Side-chain swaps in a minibinder against aspartate 1-decarboxylase

The target is aspartate 1-decarboxylase from Bacteroidota, an enzyme that converts aspartate into beta-alanine. The site combines loops and neighboring strands, offering aromatic rings to pack against and exposed backbone for hydrogen bonds.

Target sequence: MLIQLLRTKIQQLVVSESSISYPGSIALPDELIEAAGLRLFELVHVNNATNGNRIITYVVRSKNEGLVTVNGAASKLFNKGDLIHVLAFGYFTEEDAVGFEPRIIYADAENRLIEAKTYAF

Starting minibinder, 65 residues: NDPYSREEKLEMFLELAKYYGVYDEEFLRRYNKLKNASDEDFLKHMLELDAYVQAAIMAAQQAAQ

Predicted complex (target, then binder):
């Protein structure tokens, strides 16, 4: 039996812009993608802490450091300056889940990496 | 102001479709319609392909259960 667990979370990013002009995605700086152990095109949940909206979308690479963009039709649920959390989940066997610790990434107000930690569930 | 070229958007769709295994004849039909679109129609066709790809990915993930 597989169970779904939080694999990684990026805490408190600031939306730099929202754009309908690019395919549905969330663009994240390479620094944060690498720190979080995310893959390009991985499905992530994006929770808007400012207004309560939530979407599921794909990760793409942002063109600039600090630039976080919500793209496509779902971009209408996000505004510049909104605070968001990005969560990725994995499917684990019961055996692999034993002792698994999700990675939590903290970023500053300019979307720059502060630290990466793991937490026991 | 649009930071992505038409080519970059088209490449994103190809890579996404291959990654999720939804790179089939129906995808290619819609992709080619977008690739050949006039500048005036490009955004409309892009949003249509995006909706198709998202739905196809969700259906493929459910079928794998």
């Amino acid at each position: 039996m597989l169970i779904q667990l939080l694999r990684t979370k990026i805490q408190q990013l600031v939306v730099s812009e929202s754009s309908i002009s690019y395919p549905g995605s969330i663009a994240l700086p390479d620094e944060l993608i690498e720190a979080a152990g995310l893959r390009l095109f991985e499905l992530v949940h994006v929770n808007n802490a400012t207004n309560g909206n939530r979407i599921i979308t794909y990760v793409v690479r942002s063109k600039n450091e600090g630039l976080v963009t919500v793209n496509g039709a779902a971009s209408k649920l996000f505004n510049k300056g909104d605070l968001i959390h990005v969560l990725a989940f994995g499917y684990f066997t019961e055996e692999d889940a034993v002792g698994f610790e999700p990675r939590i990434i903290y970023a500053d107000a300019e979307n720059r990496l502060i630290e990466a930690k793991t937490y026991a569930f | 102001n649009d930071p992505y070229s038409r080519e970059e958007k088209l490449e994103m769709f190809l890579e996404l479709a291959k990654y999720y295994g939804v790179y089939d004849e129906e995808f290619l039909r819609r992709y080619n319609k977008l690739k050949n679109a006039s500048d005036e129609d490009f955004l409309k066709h892009m949003l249509e392909l995006d909706a198709y790809v998202q739905a196809a990915i969700m259906a493929a993930q459910q079928a794998a259960q």

All structures and binding effects described here are computed, not measured.

The binder's first helix lies across target Y22, P23 and F41, while its third meets the target's I20–G24 loop and Y58. Each trial makes one or more swaps in the best design so far, the incumbent, and is compared with it.

Trial 1, M46F+M58L, is classed as a predicted loss of affinity. Binder M46 rests against target S21, Y22 and P23, while binder M58, also in the third helix, has no consistent contact. The variant cannot be placed reliably on the target. A rigid ring may fit the loop less well than flexible methionine, but neither swap is isolated.

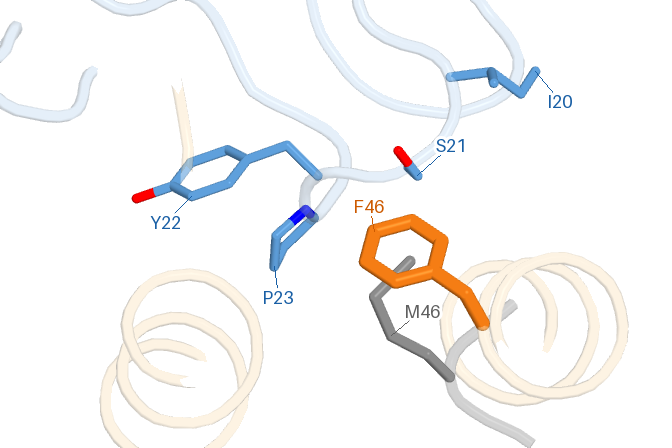
M46F beside target I20, S21, Y22 and P23, with the old side chain gray, the new one orange and target residues blue. Throughout, dashed lines are the polar contacts of just the one model drawn; the text follows the consensus of the predictions, so the two can differ.

Trial 2 is D50L. Put simply, the binder is predicted to stick less tightly. Binder D50, in the third helix, touches target P23 and hydrogen-bonds to the backbone of G24. Leucine's side chain cannot make that bond, a plausible cause, though the variant's binding position is uncertain.

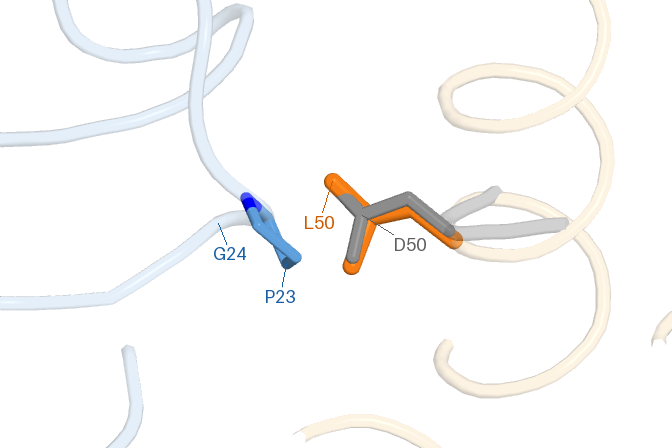
D50L near target P23 and G24, with the variant laid onto the earlier design's pose.

For trial 3, L16Y+I57L, the model expects binding to fall. Binder L16, in the first helix, meets target F41 and Y58, and binder I57 reaches Y58 from the third. Reshaping both may spoil the fit around those rings, but there is no dependable structure to check.

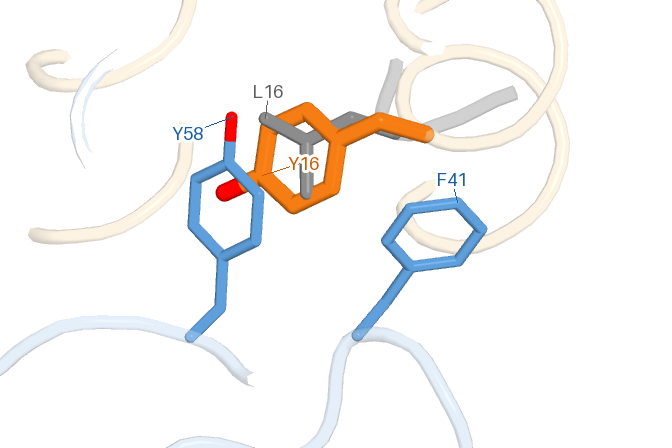
L16Y with target F41 and Y58.

Trial 4's variant, Y4V+Y20V, probably binds less strongly, according to the model. Binder Y4, in the opening loop, leans on target Y22 and K63, and binder Y20, in the first helix, hydrogen-bonds to target F41's backbone. Valine lacks tyrosine's reach and hydroxyl, so either swap could be costly. The new contacts are unresolved.

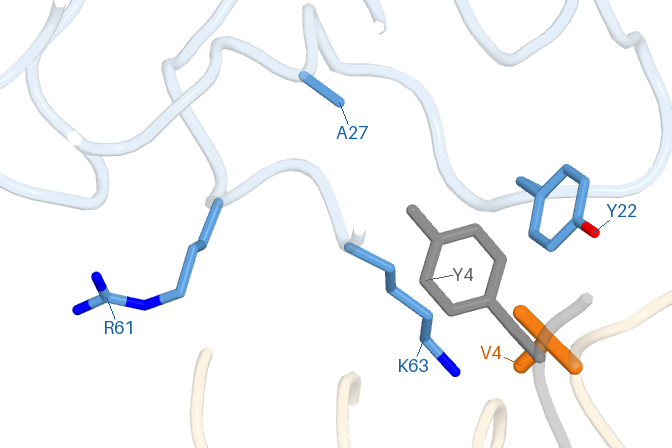
Y4V among target Y22, A27, R61 and K63.

With M12I+Q54D, trial 5, the binder is expected to hold the target about as firmly. In the first helix, binder I12 keeps methionine's contacts with target Y22 and P23 but loses F41. In the third, binder Q54 only grazes target G24 and Y58, whereas D54 hydrogen-bonds to Y58. The effects may cancel, or both may be small. The starting design remains the incumbent.

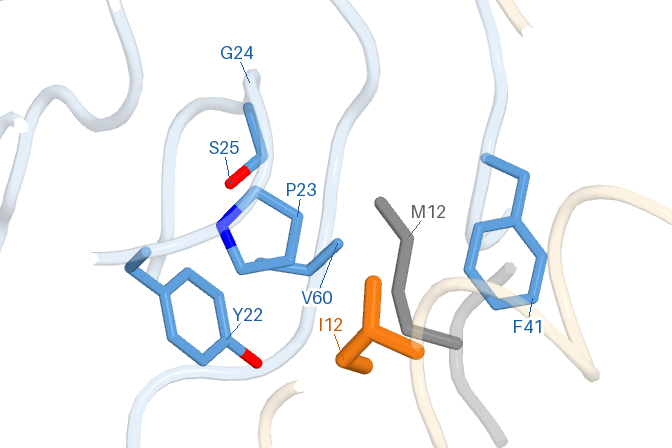
M12I beside target Y22, P23, F41 and V60.

Trial 6, Q54F, counts as strongly affinity-enhancing in the prediction. Glutamine's glancing touch becomes a ring packed against target Y58, and binder M58 gains contact with target L43. Covering this aromatic surface with a large nonpolar side chain likely explains the gain. The variant becomes the incumbent.

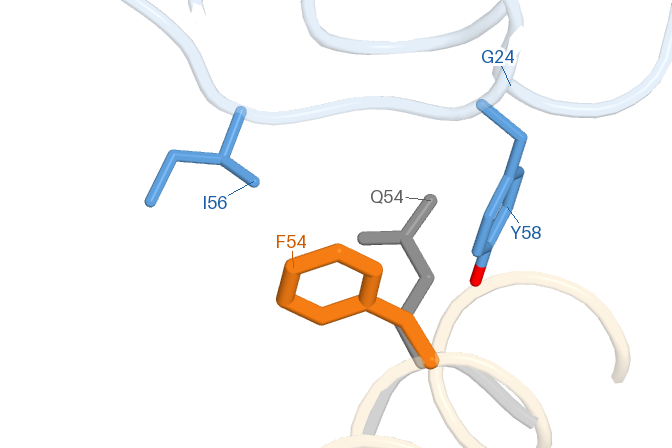
Q54F near target G24, I56 and Y58.

Trial 7 is L16D, which, in plain terms, makes the modelled binder stick far less tightly. Binder L16 sits against target F41 and Y58, and with aspartate no trustworthy arrangement emerges. Burying a charge beside those rings would mean shedding water with little compensation.

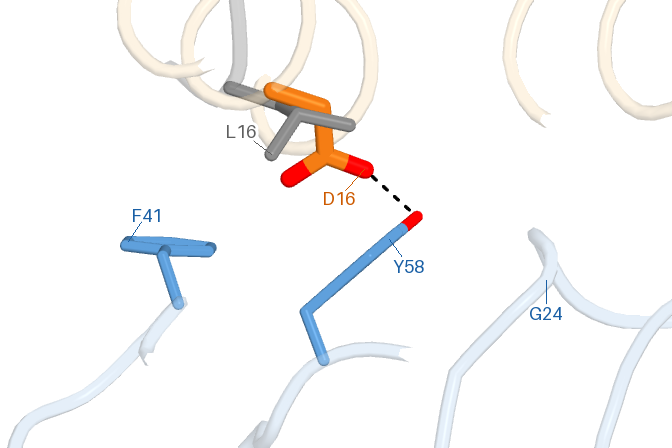
L16D with target G24, F41 and Y58.

For trial 8, M12F+Q61V, binding is expected to rise. Binder F12 retains methionine's contacts with target Y22, P23 and F41 and adds S25 and V60. Binder position 61, in the third helix, only brushes target L43 before and after. The ring's broader coverage is a plausible contributor, but the credit belongs to the pair, and both swaps carry forward.

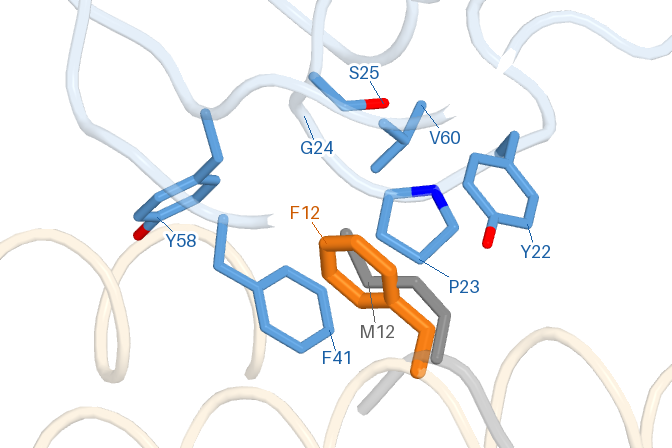
M12F among target Y22, P23, S25, F41, Y58 and V60.

The I57V variant, trial 9, is predicted to bind more strongly. Valine, one carbon smaller, still rests on target Y58. Binder F12 now reaches that ring too, although binder Q65 loses a hydrogen bond to target Y91. Trimming the side chain may let its neighbors settle closer. This is the new incumbent.

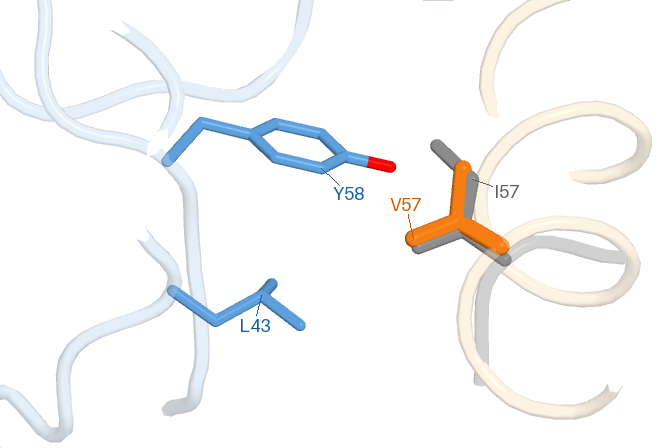
I57V beside target L43 and Y58.

With L16Y alone, trial 10, the modelled binder holds the target far less firmly. Tyrosine touches target F41 and Y58 as leucine does, but binder Y20 and V57 both lose contact with Y58. The bulkier ring seems to displace its neighbors, a cost that binder Q65's regained hydrogen bond to target Y91 does not offset.

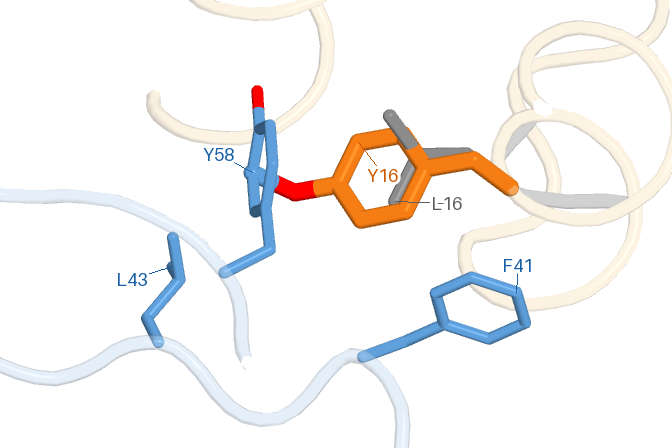
L16Y near target F41, L43 and Y58.

Trial 11, Y4L+M46F, is computed to be strongly affinity-reducing. Binder L4 keeps tyrosine's contact with target Y22 but loses K63, while binder F46 meets the same loop residues as methionine. Binder E8 loses its salt bridge to target K63, and binder K9 its packing against target Y22 and P23, though binder Q65 again bonds to target Y91. This end of the interface appears to loosen, through either swap or both.

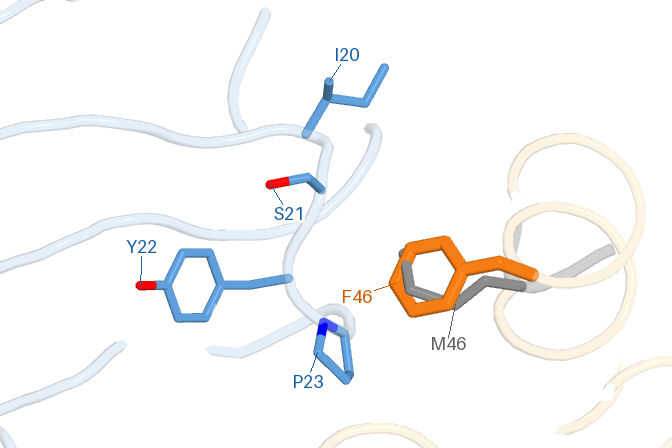
M46F with target I20, S21, Y22 and P23.

Trial 12 is F12Q+L16V. Simply put, the binder is expected to stick much less tightly. Binder Q12 hydrogen-bonds to target Y22 and Y58 but gives up phenylalanine's packing against F41 and Y58. Binder V16 still touches both of those rings, while binder Y20 loses target L43 and Y58. New contacts from binder K9 to target S21, and from binder M58 and V61 to target L43, do not compensate. Together, the swaps probably leave too little nonpolar bulk at the center.

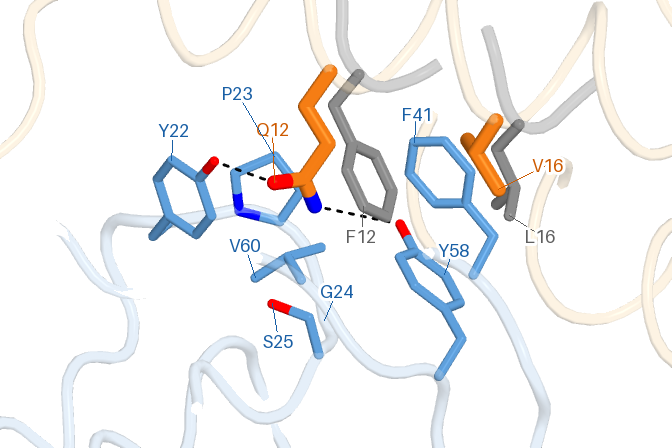
F12Q+L16V among target Y22, P23, F41, Y58 and V60.

For trial 13, Y20I+Q65I, the model expects binding to fall sharply. Binder Y20 bonds to target F41's backbone and lies against F41, L43 and Y58, whereas isoleucine there makes no lasting contact. The binder's terminal residue, 65, touches target Y91 either way. The contacts point toward the missing tyrosine, though its effect is not isolated.

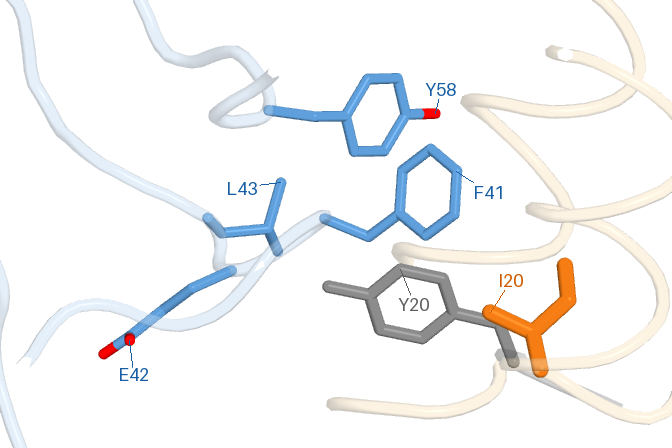
Y20I beside target F41, E42, L43 and Y58.

Trial 14's variant, V57S, probably binds less strongly, going by the prediction. Serine keeps contact with target Y58 and adds a hydrogen bond to it, but binder F12 loses that ring. The bond seems worth less than the nonpolar packing valine supports.

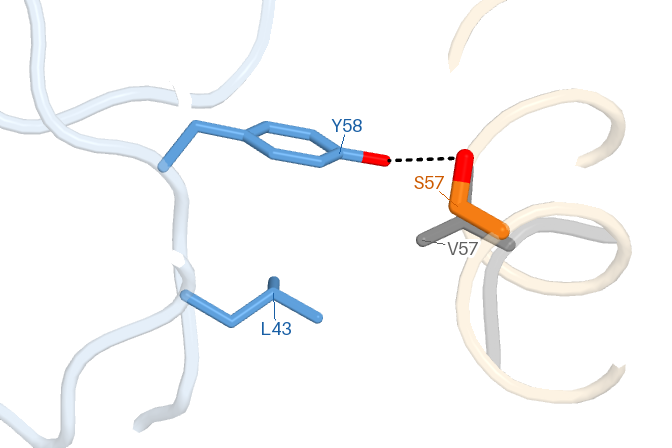
V57S near target L43 and Y58.

With Y19I, trial 15, the binder is predicted to hold on about as firmly. Either side chain at this first-helix position rests against target F41, suggesting that nonpolar contact is enough without a ring. The incumbent keeps Y19.

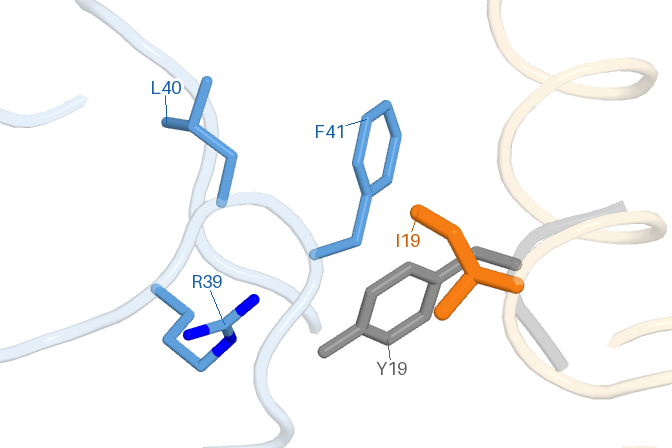
Y19I with target R39, L40 and F41.

Trial 16, L16M, is classed by the model as affinity-reducing. Methionine meets target F41 and Y58 just as leucine does, so the contacts do not explain the loss.

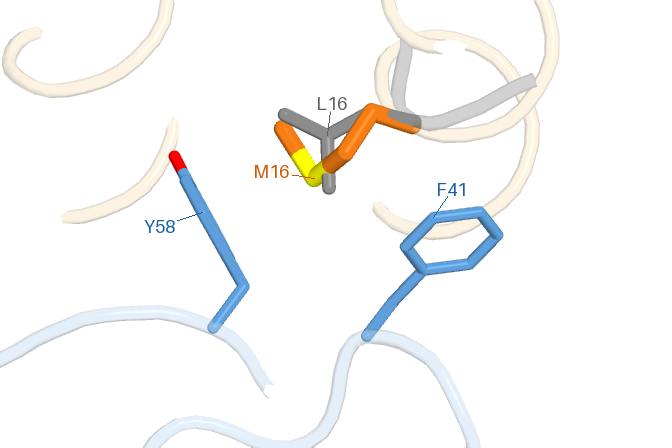
L16M beside target F41 and Y58.

Trial 17 is V57D. In short, the modelled binder sticks less tightly. Like serine, aspartate touches target Y58 and adds a hydrogen bond, while binder F12 loses contact with that ring. Again, a polar bond appears a poor trade for valine's packing.

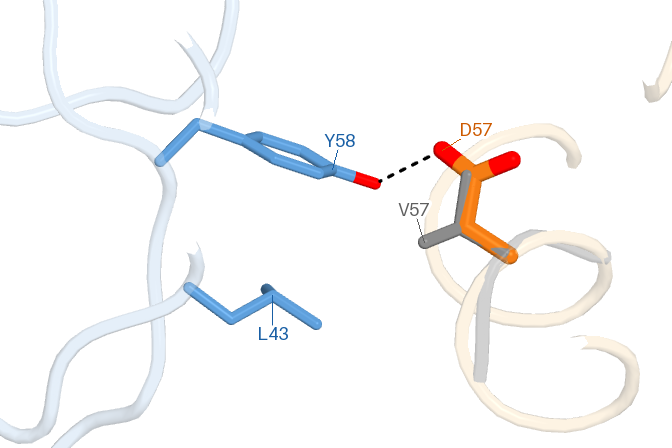
V57D with target L43 and Y58.

The best design overall is trial 9's incumbent, carrying M12F+Q54F+I57V+Q61V. It is predicted to bind far more strongly than the start, with a confidently modelled interface.

Final sequence: NDPYSREEKLEFFLELAKYYGVYDEEFLRRYNKLKNASDEDFLKHMLELDAYVFAAVMAAVQAAQ

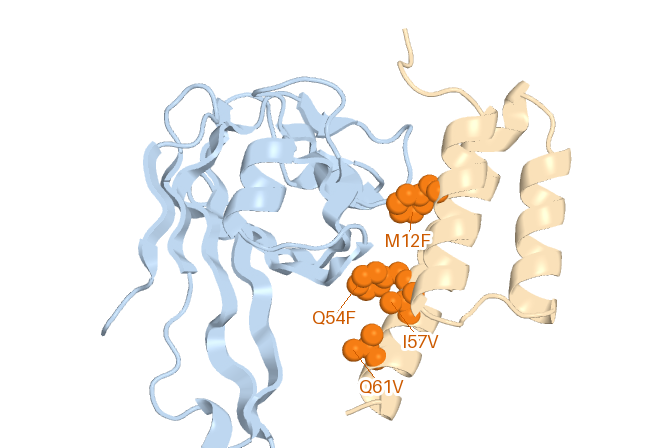
The final complex, with the target pale blue, the binder pale orange and side chains that differ from the start as orange spheres.

The predictions favor well-fitted nonpolar coverage of target Y22, P23, F41 and Y58. On the binder, the clearest gain is phenylalanine at 54, which finishes against target I56 and Y58. Phenylalanine at 12 spans loop and strands, though its gain is shared with Q61V. Bigger is not always better: valine at 57 beats isoleucine, and leucine at 16 beats tyrosine as well as methionine and aspartate. Position 19 accepts tyrosine or isoleucine.

Around that center, the predictions favor keeping binder Y20 and D50, which hydrogen-bond to the target's backbone, along with binder Y4 and E8 beside target K63 and flexible binder M46 against the loop. Of these, only D50 is tested alone. Avoid charge or extra bulk at binder position 16, polar side chains at 57, and trading packing for a hydrogen bond to target Y58, since no variant that adds such a bond improves predicted binding.